The target is a protein adenylyltransferase.

Target sequence: MKSLEEIEEILRRHKDELHKRFGVKKIAIFGSYARGEADELSDIDILIEFERPIGWEIVDLKEYLEEILGVRVDLITKNAALSRKRLWEQIRRDIVYV

Starting binder sequence: SEKERIEAARKALEEALKTAPPEERESVEFLLKLAEKMEKGELTLDEFNQQIYDDLPPNGLEVMKRVKKNGGLLIPARKNQ

Structure prediction before any mutation:
Amino acid sequence: MKSLEEIEEILRRHKDELHKRFGVKKIAIFGSYARGEADELSDIDILIEFERPIGWEIVDLKEYLEEILGVRVDLITKNAALSRKRLWEQIRRDIVYV
Amino acid sequence: SEKERIEAARKALEEALKTAPPEERESVEFLLKLAEKMEKGELTLDEFNQQIYDDLPPNGLEVMKRVKKNGGLLIPARKNQ
């Protein structure tokens, strides 16, 4: 099971590809991995800000992240998170920007 | 063709709605509404992309992944197509 620091390092190494291929502007980790409470069954919760909206390509982004991290990934966009006040309050407590 | 892919996506989402567990129902309904609008010509690809960015519910990506597997991918319109 990867630590938060290992996940951050992997994402940092791939930031240029994330930006170039998917338009990712900012990427953050939240949830159990950010709290240090993850186990080997935990998905990595990731919040994404894009330079411009992408549609179905977000599925390809999820698959790319799962490949480089070797763990299942749940993605949410920042705007979708902000539109859900209760969810955003939970995310905001733990969020770690890479 | 783009029309065929939109129709396939709508059909896949209609089937998903029949079997959606409670945690996915919001996502299926959200995507089905968008696909129906696109099929009617009432929603552009840019507007679809904005809706995903603004409002995709939790678990929405799992639904989108399933739809993509079934050939229901909503492909971006290009200027030269």

All structures and binding effects described here are computed predictions, and none has been measured.

What happens with methionine in place of the binder's Asp54 and arginine in place of its Lys65? The predicted effect is negative against the starting design, the initial baseline. Asp54, in the binder's third helix, hydrogen-bonds to target Asn79, while Lys65, in the fourth, rests against target Val59. The new design cannot be placed reliably, and either substitution could be responsible.

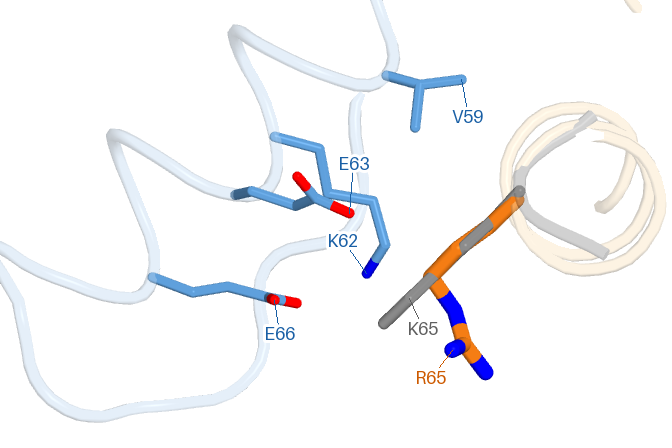
Arginine in place of binder Lys65 near target Val59, Lys62, Glu63 and Glu66, with the old side chain gray, the new one orange and target residues blue. Each close-up shows one of several predicted models, with close polar atoms joined by dashes; the discussion ignores those that don't recur across predictions.

How does the binder fare with glutamate in place of Gln50 and tyrosine in place of Asp55, both in its third helix? It underperforms in silico. Glu50 sits more snugly against target Pro53, but Tyr55 only grazes target Ala80, Ser83 and Arg84, without Asp55's backbone hydrogen bond to Arg84. Binder Leu73 also leaves target Trp56, so the losses may outweigh the gain.

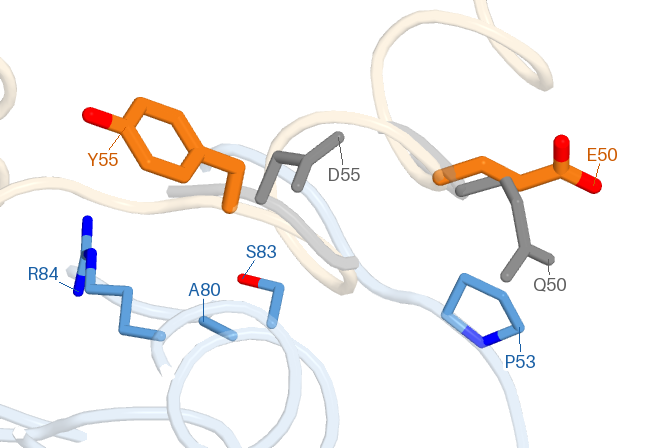
Glutamate and tyrosine in place of binder Gln50 and Asp55, with target Pro53, Ala80, Ser83 and Arg84.

What about histidine in place of binder Tyr53 and isoleucine in place of Lys65? The pair is predicted to diminish binding. Tyr53, in the third helix, lies against target Phe50, Pro53, Thr77 and Asn79, with its backbone hydrogen-bonded to Thr77. Histidine is smaller and more polar, but with no dependable model, its effect cannot be separated from that of Ile65.

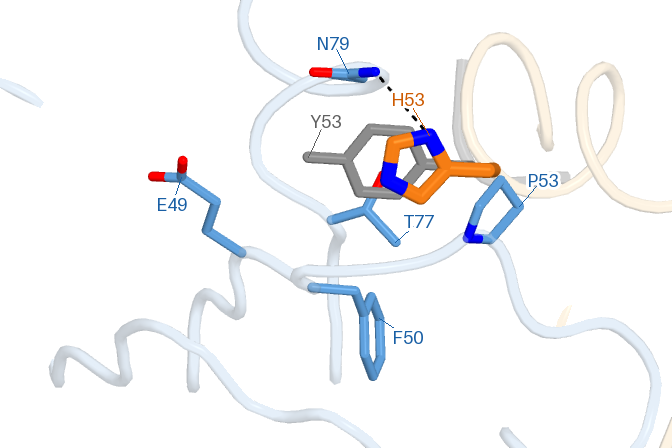
Histidine in place of binder Tyr53, with target Phe50, Pro53, Thr77 and Asn79.

What does tryptophan in place of Lys68, in the binder's fourth helix, do? It is expected to hurt. Lysine lays its carbon chain against target Trp56 and Val59 and forms a salt bridge with target Asp60. Tryptophan keeps only the Trp56 contact, although binder Met64 now reaches Val59. The lost charge pairing plausibly contributes.

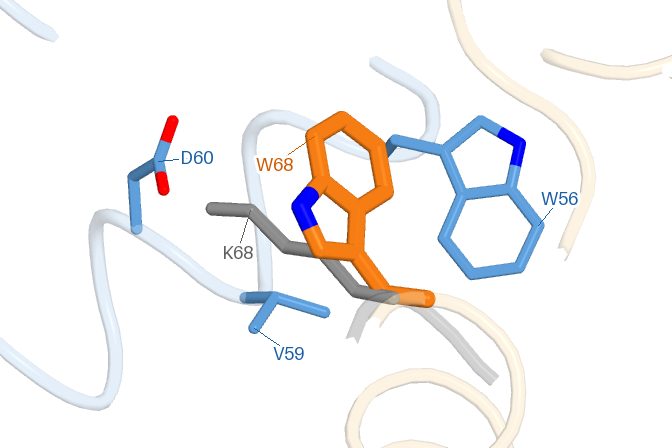
Tryptophan in place of binder Lys68, with target Trp56, Val59 and Asp60.

Where does a design with aspartate in place of Asn49 and methionine in place of Asp54 land? It comes out behind in the prediction, with no trustworthy binding position. In the baseline, third-helix Asn49 nestles against target Pro53, Ile54 and Gly55 and hydrogen-bonds to the Gly55 backbone. Aspartate lacks asparagine's hydrogen-bond donor, and methionine is poorly suited to bonding with target Asn79, so either could matter.

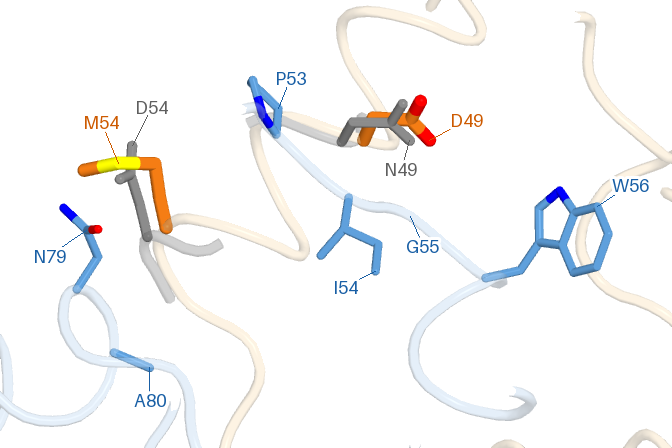
Aspartate and methionine in place of binder Asn49 and Asp54, with target Pro53, Ile54, Gly55 and Asn79.

And isoleucine in place of binder Tyr53, on its own? Predicted binding is about unchanged, and the baseline stays. Isoleucine retains the packing on target Phe50 and Pro53 and the backbone bond to Thr77, while giving up side-chain contact with Thr77 and Asn79. Binder Lys68 also slips off target Val59. Apparently a hydrophobic side chain can serve at position 53 without a ring or hydroxyl.

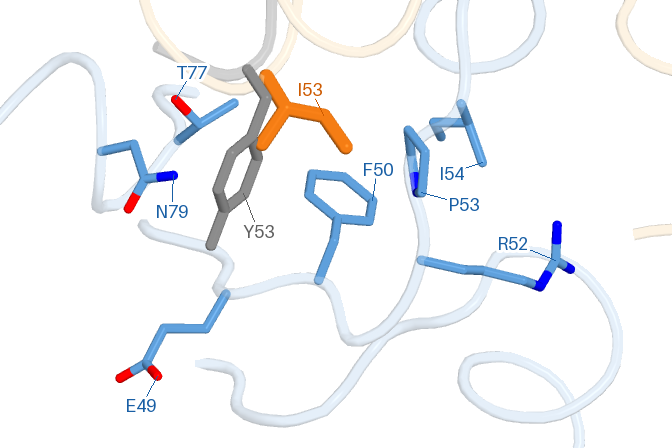
Isoleucine in place of binder Tyr53, with target Phe50, Pro53, Thr77 and Asn79.

What follows from leucine in place of the binder's Met64? The design underperforms in silico. This fourth-helix methionine touches target Trp56 and Ile58, and its backbone hydrogen-bonds to Trp56. Leucine is also hydrophobic, but its branched shape may fit where the flexible methionine sits less well. The modelled complex is too uncertain to confirm that.

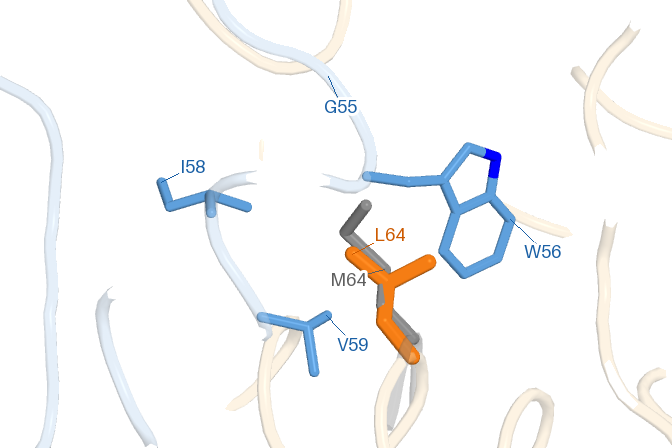
Leucine in place of binder Met64, with target Gly55, Trp56, Ile58 and Val59.

How do phenylalanine in place of binder Tyr53 and histidine in place of Asp54 work together? The predicted effect is strongly negative, and no reliable complex emerges. Since isoleucine is tolerated at position 53, the missing hydroxyl seems an unlikely cause. Disturbing Asp54's bond to target Asn79 is more plausible, though unproven here.

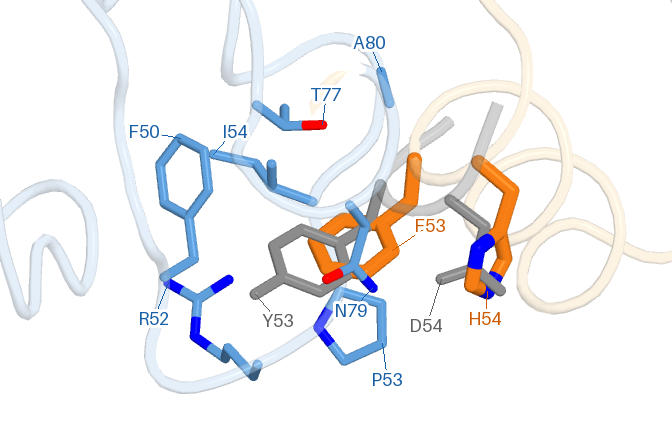
Phenylalanine and histidine in place of binder Tyr53 and Asp54, with target Phe50, Pro53, Thr77 and Asn79.

What if the binder has asparagine in place of Asp54 and phenylalanine in place of Val67? This is expected to hurt. Asn54 preserves the hydrogen bond to target Asn79 and adds a backbone bond with target Ala80. In the fourth helix, however, Phe67 makes no lasting contact where valine touched target Trp56. Binder Asn49 also loses its packing on target Pro53, and Met64 on target Ile58. Weaker packing may be the cost, but the substitutions are not tested apart.

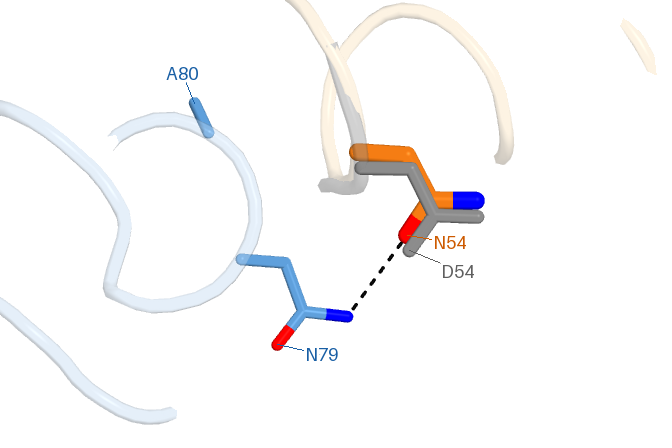
Asparagine in place of binder Asp54, with target Asn79 and Ala80.

What comes of valine in place of binder Ile52 and methionine in place of Lys68? The design falls behind in the prediction, and its placement is uncertain. Ile52, in the third helix, only skims target Ile54, Gly55 and Thr77. Methionine resembles lysine's carbon chain but cannot form the salt bridge to target Asp60, one possible explanation.

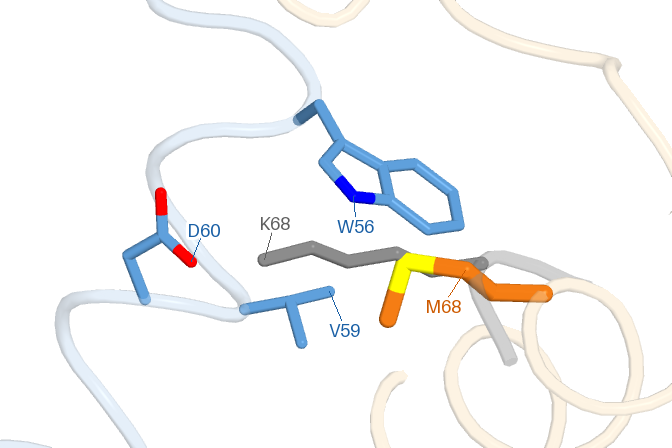
Methionine in place of binder Lys68, with target Trp56, Val59 and Asp60.

What is the effect of leucine alone in place of binder Asp54? It is predicted to diminish binding sharply, leaving no credible binding position. Leucine is close to aspartate in size and branching, yet its side chain cannot hydrogen-bond to target Asn79. This isolated substitution suggests that the position needs a small polar group.

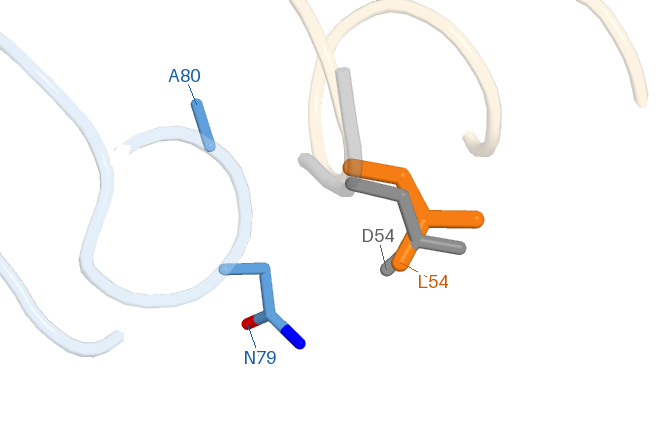
Leucine in place of binder Asp54, with target Asn79 and Ala80.

How does the binder respond to alanine in place of both Ile52 and Asp54? It underperforms badly in silico, without a dependable complex. The substitutions trim away Ile52's light contact around target Gly55 and the group that bonds to target Asn79. The result fits a need for that bond, though Ala52 may contribute.

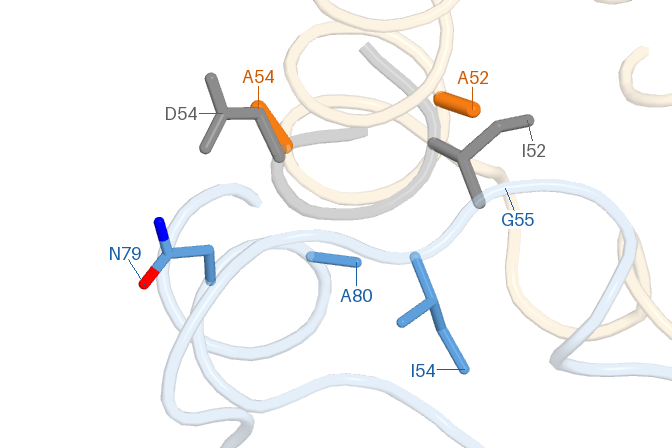
Alanine in place of binder Ile52 and Asp54, laid onto the baseline's pose, with target Ile54, Gly55, Asn79 and Ala80.

What about tyrosine in place of both binder Phe48 and Asp54? The design comes out far behind in the prediction and cannot be positioned with confidence. Phe48, in the third helix, leans on target Trp56, and tyrosine adds a hydroxyl to that nonpolar contact. Tyr54 is probably too long to mimic aspartate's bond to target Asn79. Their shares of the loss are unknown.

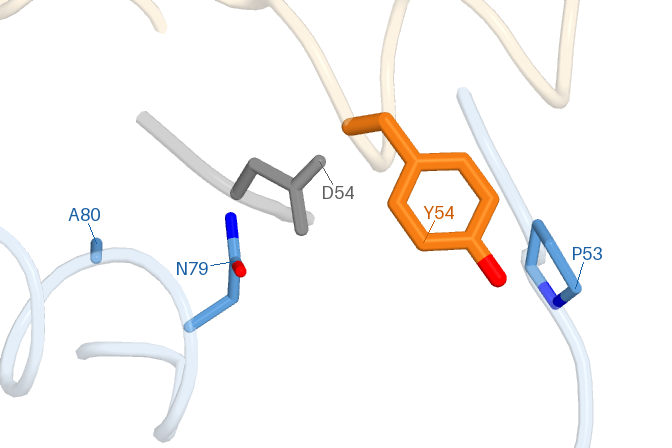
Tyrosine in place of binder Asp54, with target Pro53, Asn79 and Ala80.

What happens with valine in place of Leu61, in the binder's fourth helix? It is predicted to boost binding greatly, and this design becomes the baseline. Leucine contacts target Ile58, Val59, Lys62 and Leu75, and valine keeps all but Leu75. Elsewhere, binder Pro57 settles against target Arg84, and binder Glu62 is no longer close to the like-charged target Asp74. The shorter side chain may let the surfaces seat more comfortably.

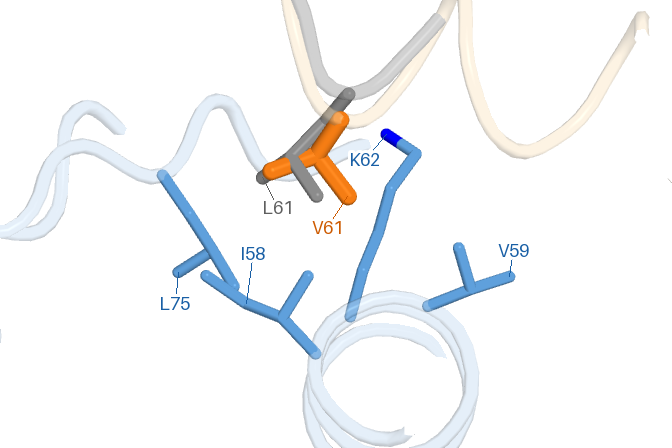
Valine in place of binder Leu61, with target Ile58, Val59, Lys62 and Leu75.

With Val61 carried forward, how do phenylalanine in place of binder Leu56 and aspartate in place of Glu62 fare? They are expected to hurt considerably. In the loop after the third helix, Phe56 brushes target Ala80 and Arg84 but no longer Ile76. Glu62, in the fourth helix, forms salt bridges with target Lys62 and Arg72, whereas the shorter aspartate reaches only Lys62. Binder Pro57 also leaves target Arg84. Reduced reach may explain part of the loss.

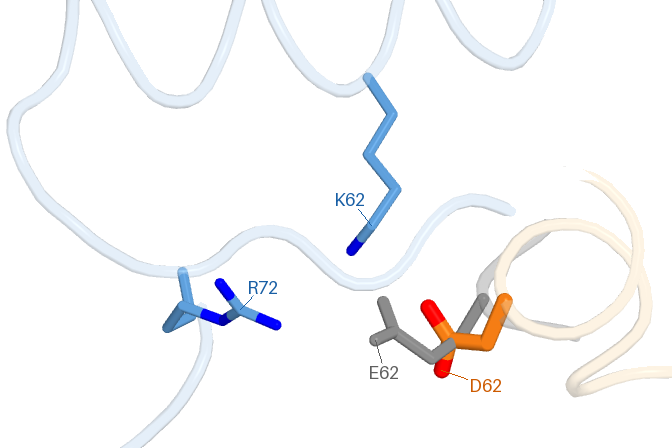
Aspartate in place of binder Glu62, with target Lys62 and Arg72.

What do tryptophan in place of binder Asp55 and tyrosine in place of Ile75 bring? The predicted effect is positive, and both join Val61 in the baseline. Trp55 keeps the backbone bond to target Arg84 but gives up aspartate's salt bridge to it and hydrogen bond to target Ser83. Tyr75, in the binder's tail loop, only skims target Trp56, as isoleucine did.

Binder Glu26, Pro57 and Pro58 also lose hold of Arg84. In exchange, binder Asn49 bonds to the target's Gly55 backbone, binder Tyr53 makes a backbone bond with target Ala80, and binder Leu56 meets target Thr77. This resettling may explain the gain, which cannot be assigned to either substitution.

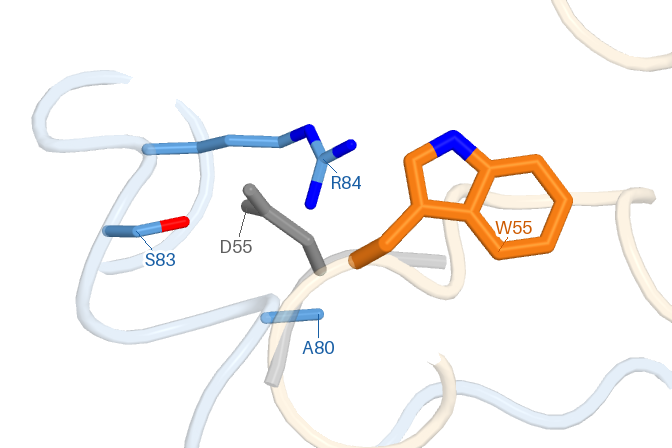
Tryptophan in place of binder Asp55, with target Ala80, Ser83 and Arg84.

How about lysine in place of binder Pro57 and arginine in place of Lys68? The design underperforms in silico. Arg68 keeps the salt bridge to target Asp60, adds one to Glu63 and touches Val59. But where the loop proline made only faint contact, Lys57 presses a positive charge against target Arg84. Binder Tyr53 and Asn59 lose backbone bonds to target Ala80 and Asp74, and binder Pro58 leaves target Leu87. Repulsion and a looser loop may outweigh the added pairing.

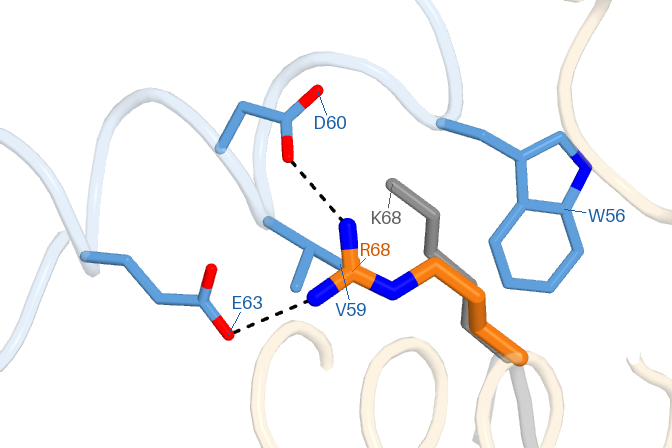
Arginine in place of binder Lys68, with target Trp56, Val59, Asp60 and Glu63.

What results from aspartate in place of binder Glu26 and tyrosine in place of Leu74? The design comes out ahead in the prediction and becomes the baseline. Position 26, in the second helix, has no persistent target contact before or after. In the tail loop, Tyr74 gives up leucine's contact with target Trp56. The contacts do not explain this gain.

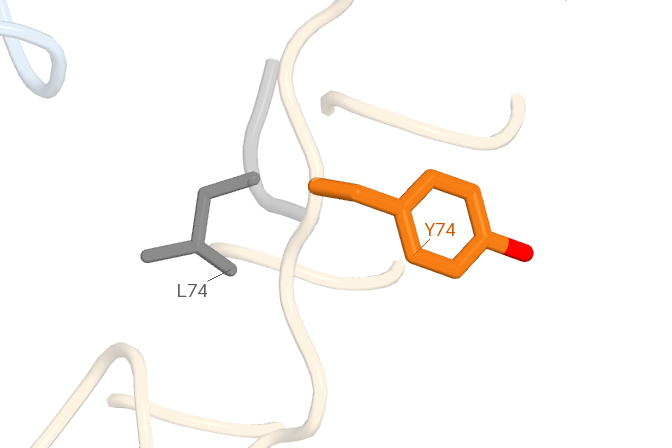
Tyrosine in place of binder Leu74, with the old binder laid onto the new pose and no target residue close enough to draw.

What happens with phenylalanine in place of binder Asn59 and arginine in place of Lys65? The pair is predicted to diminish binding, so neither is kept. Phe59, in the loop before the fourth helix, trades a backbone hydrogen bond to target Asp74 for simple packing. Arg65 still touches target Val59 but brings its charge near the positive target Lys62 and Arg72. Some packing is gained, including binder Trp55 on target Ser83, while binder Asn49 and Tyr53 lose bonds to the backbone at target Pro53 and Ala80. Lost bonds and repulsion could both contribute.

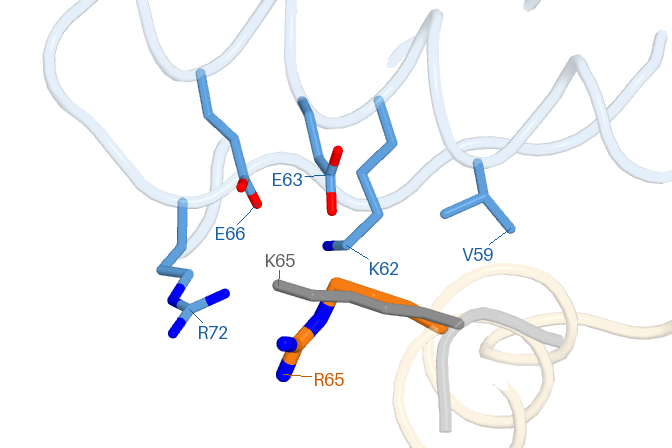
Arginine in place of binder Lys65, with target Val59, Lys62, Glu63, Glu66 and Arg72.

The best design overall carries Asp26, Trp55, Val61, Tyr74 and Tyr75. It comes out far ahead of the start in the prediction, with a confidently modelled interface.

Final binder sequence: SEKERIEAARKALEEALKTAPPEERDSVEFLLKLAEKMEKGELTLDEFNQQIYDWLPPNGVEVMKRVKKNGGLYYPARKNQ

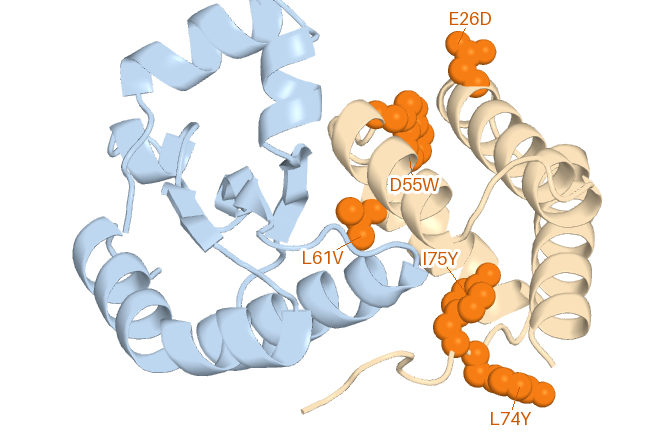
The whole final complex, with the target pale blue, the binder pale orange and the side chains that differ from the start as orange spheres.

For this target, the predictions favor nonpolar cover for the helix bearing Trp56, Ile58 and Val59, supplied by binder Phe48, Val61, Met64, Val67 and Leu73. The clearest preferences there are valine over leucine at position 61 and methionine over leucine at 64. Binder position 53 takes a hydrophobic side chain, tyrosine or isoleucine, against target Phe50 and Pro53.

Around that packing, the predictions favor polar partners: binder Asp54 for target Asn79, Asn49 for the target backbone at Pro53 and Gly55, Lys68 for target Asp60, and Glu62 for target Lys62. A salt bridge to target Arg84 appears dispensable. They argue against a nonpolar residue at binder position 54 and tryptophan at 68. More tentatively, since the evidence comes from paired substitutions, they disfavor bulk at 67, a shorter acid at 62, and added positive charge close to target Lys62, Arg72 or Arg84.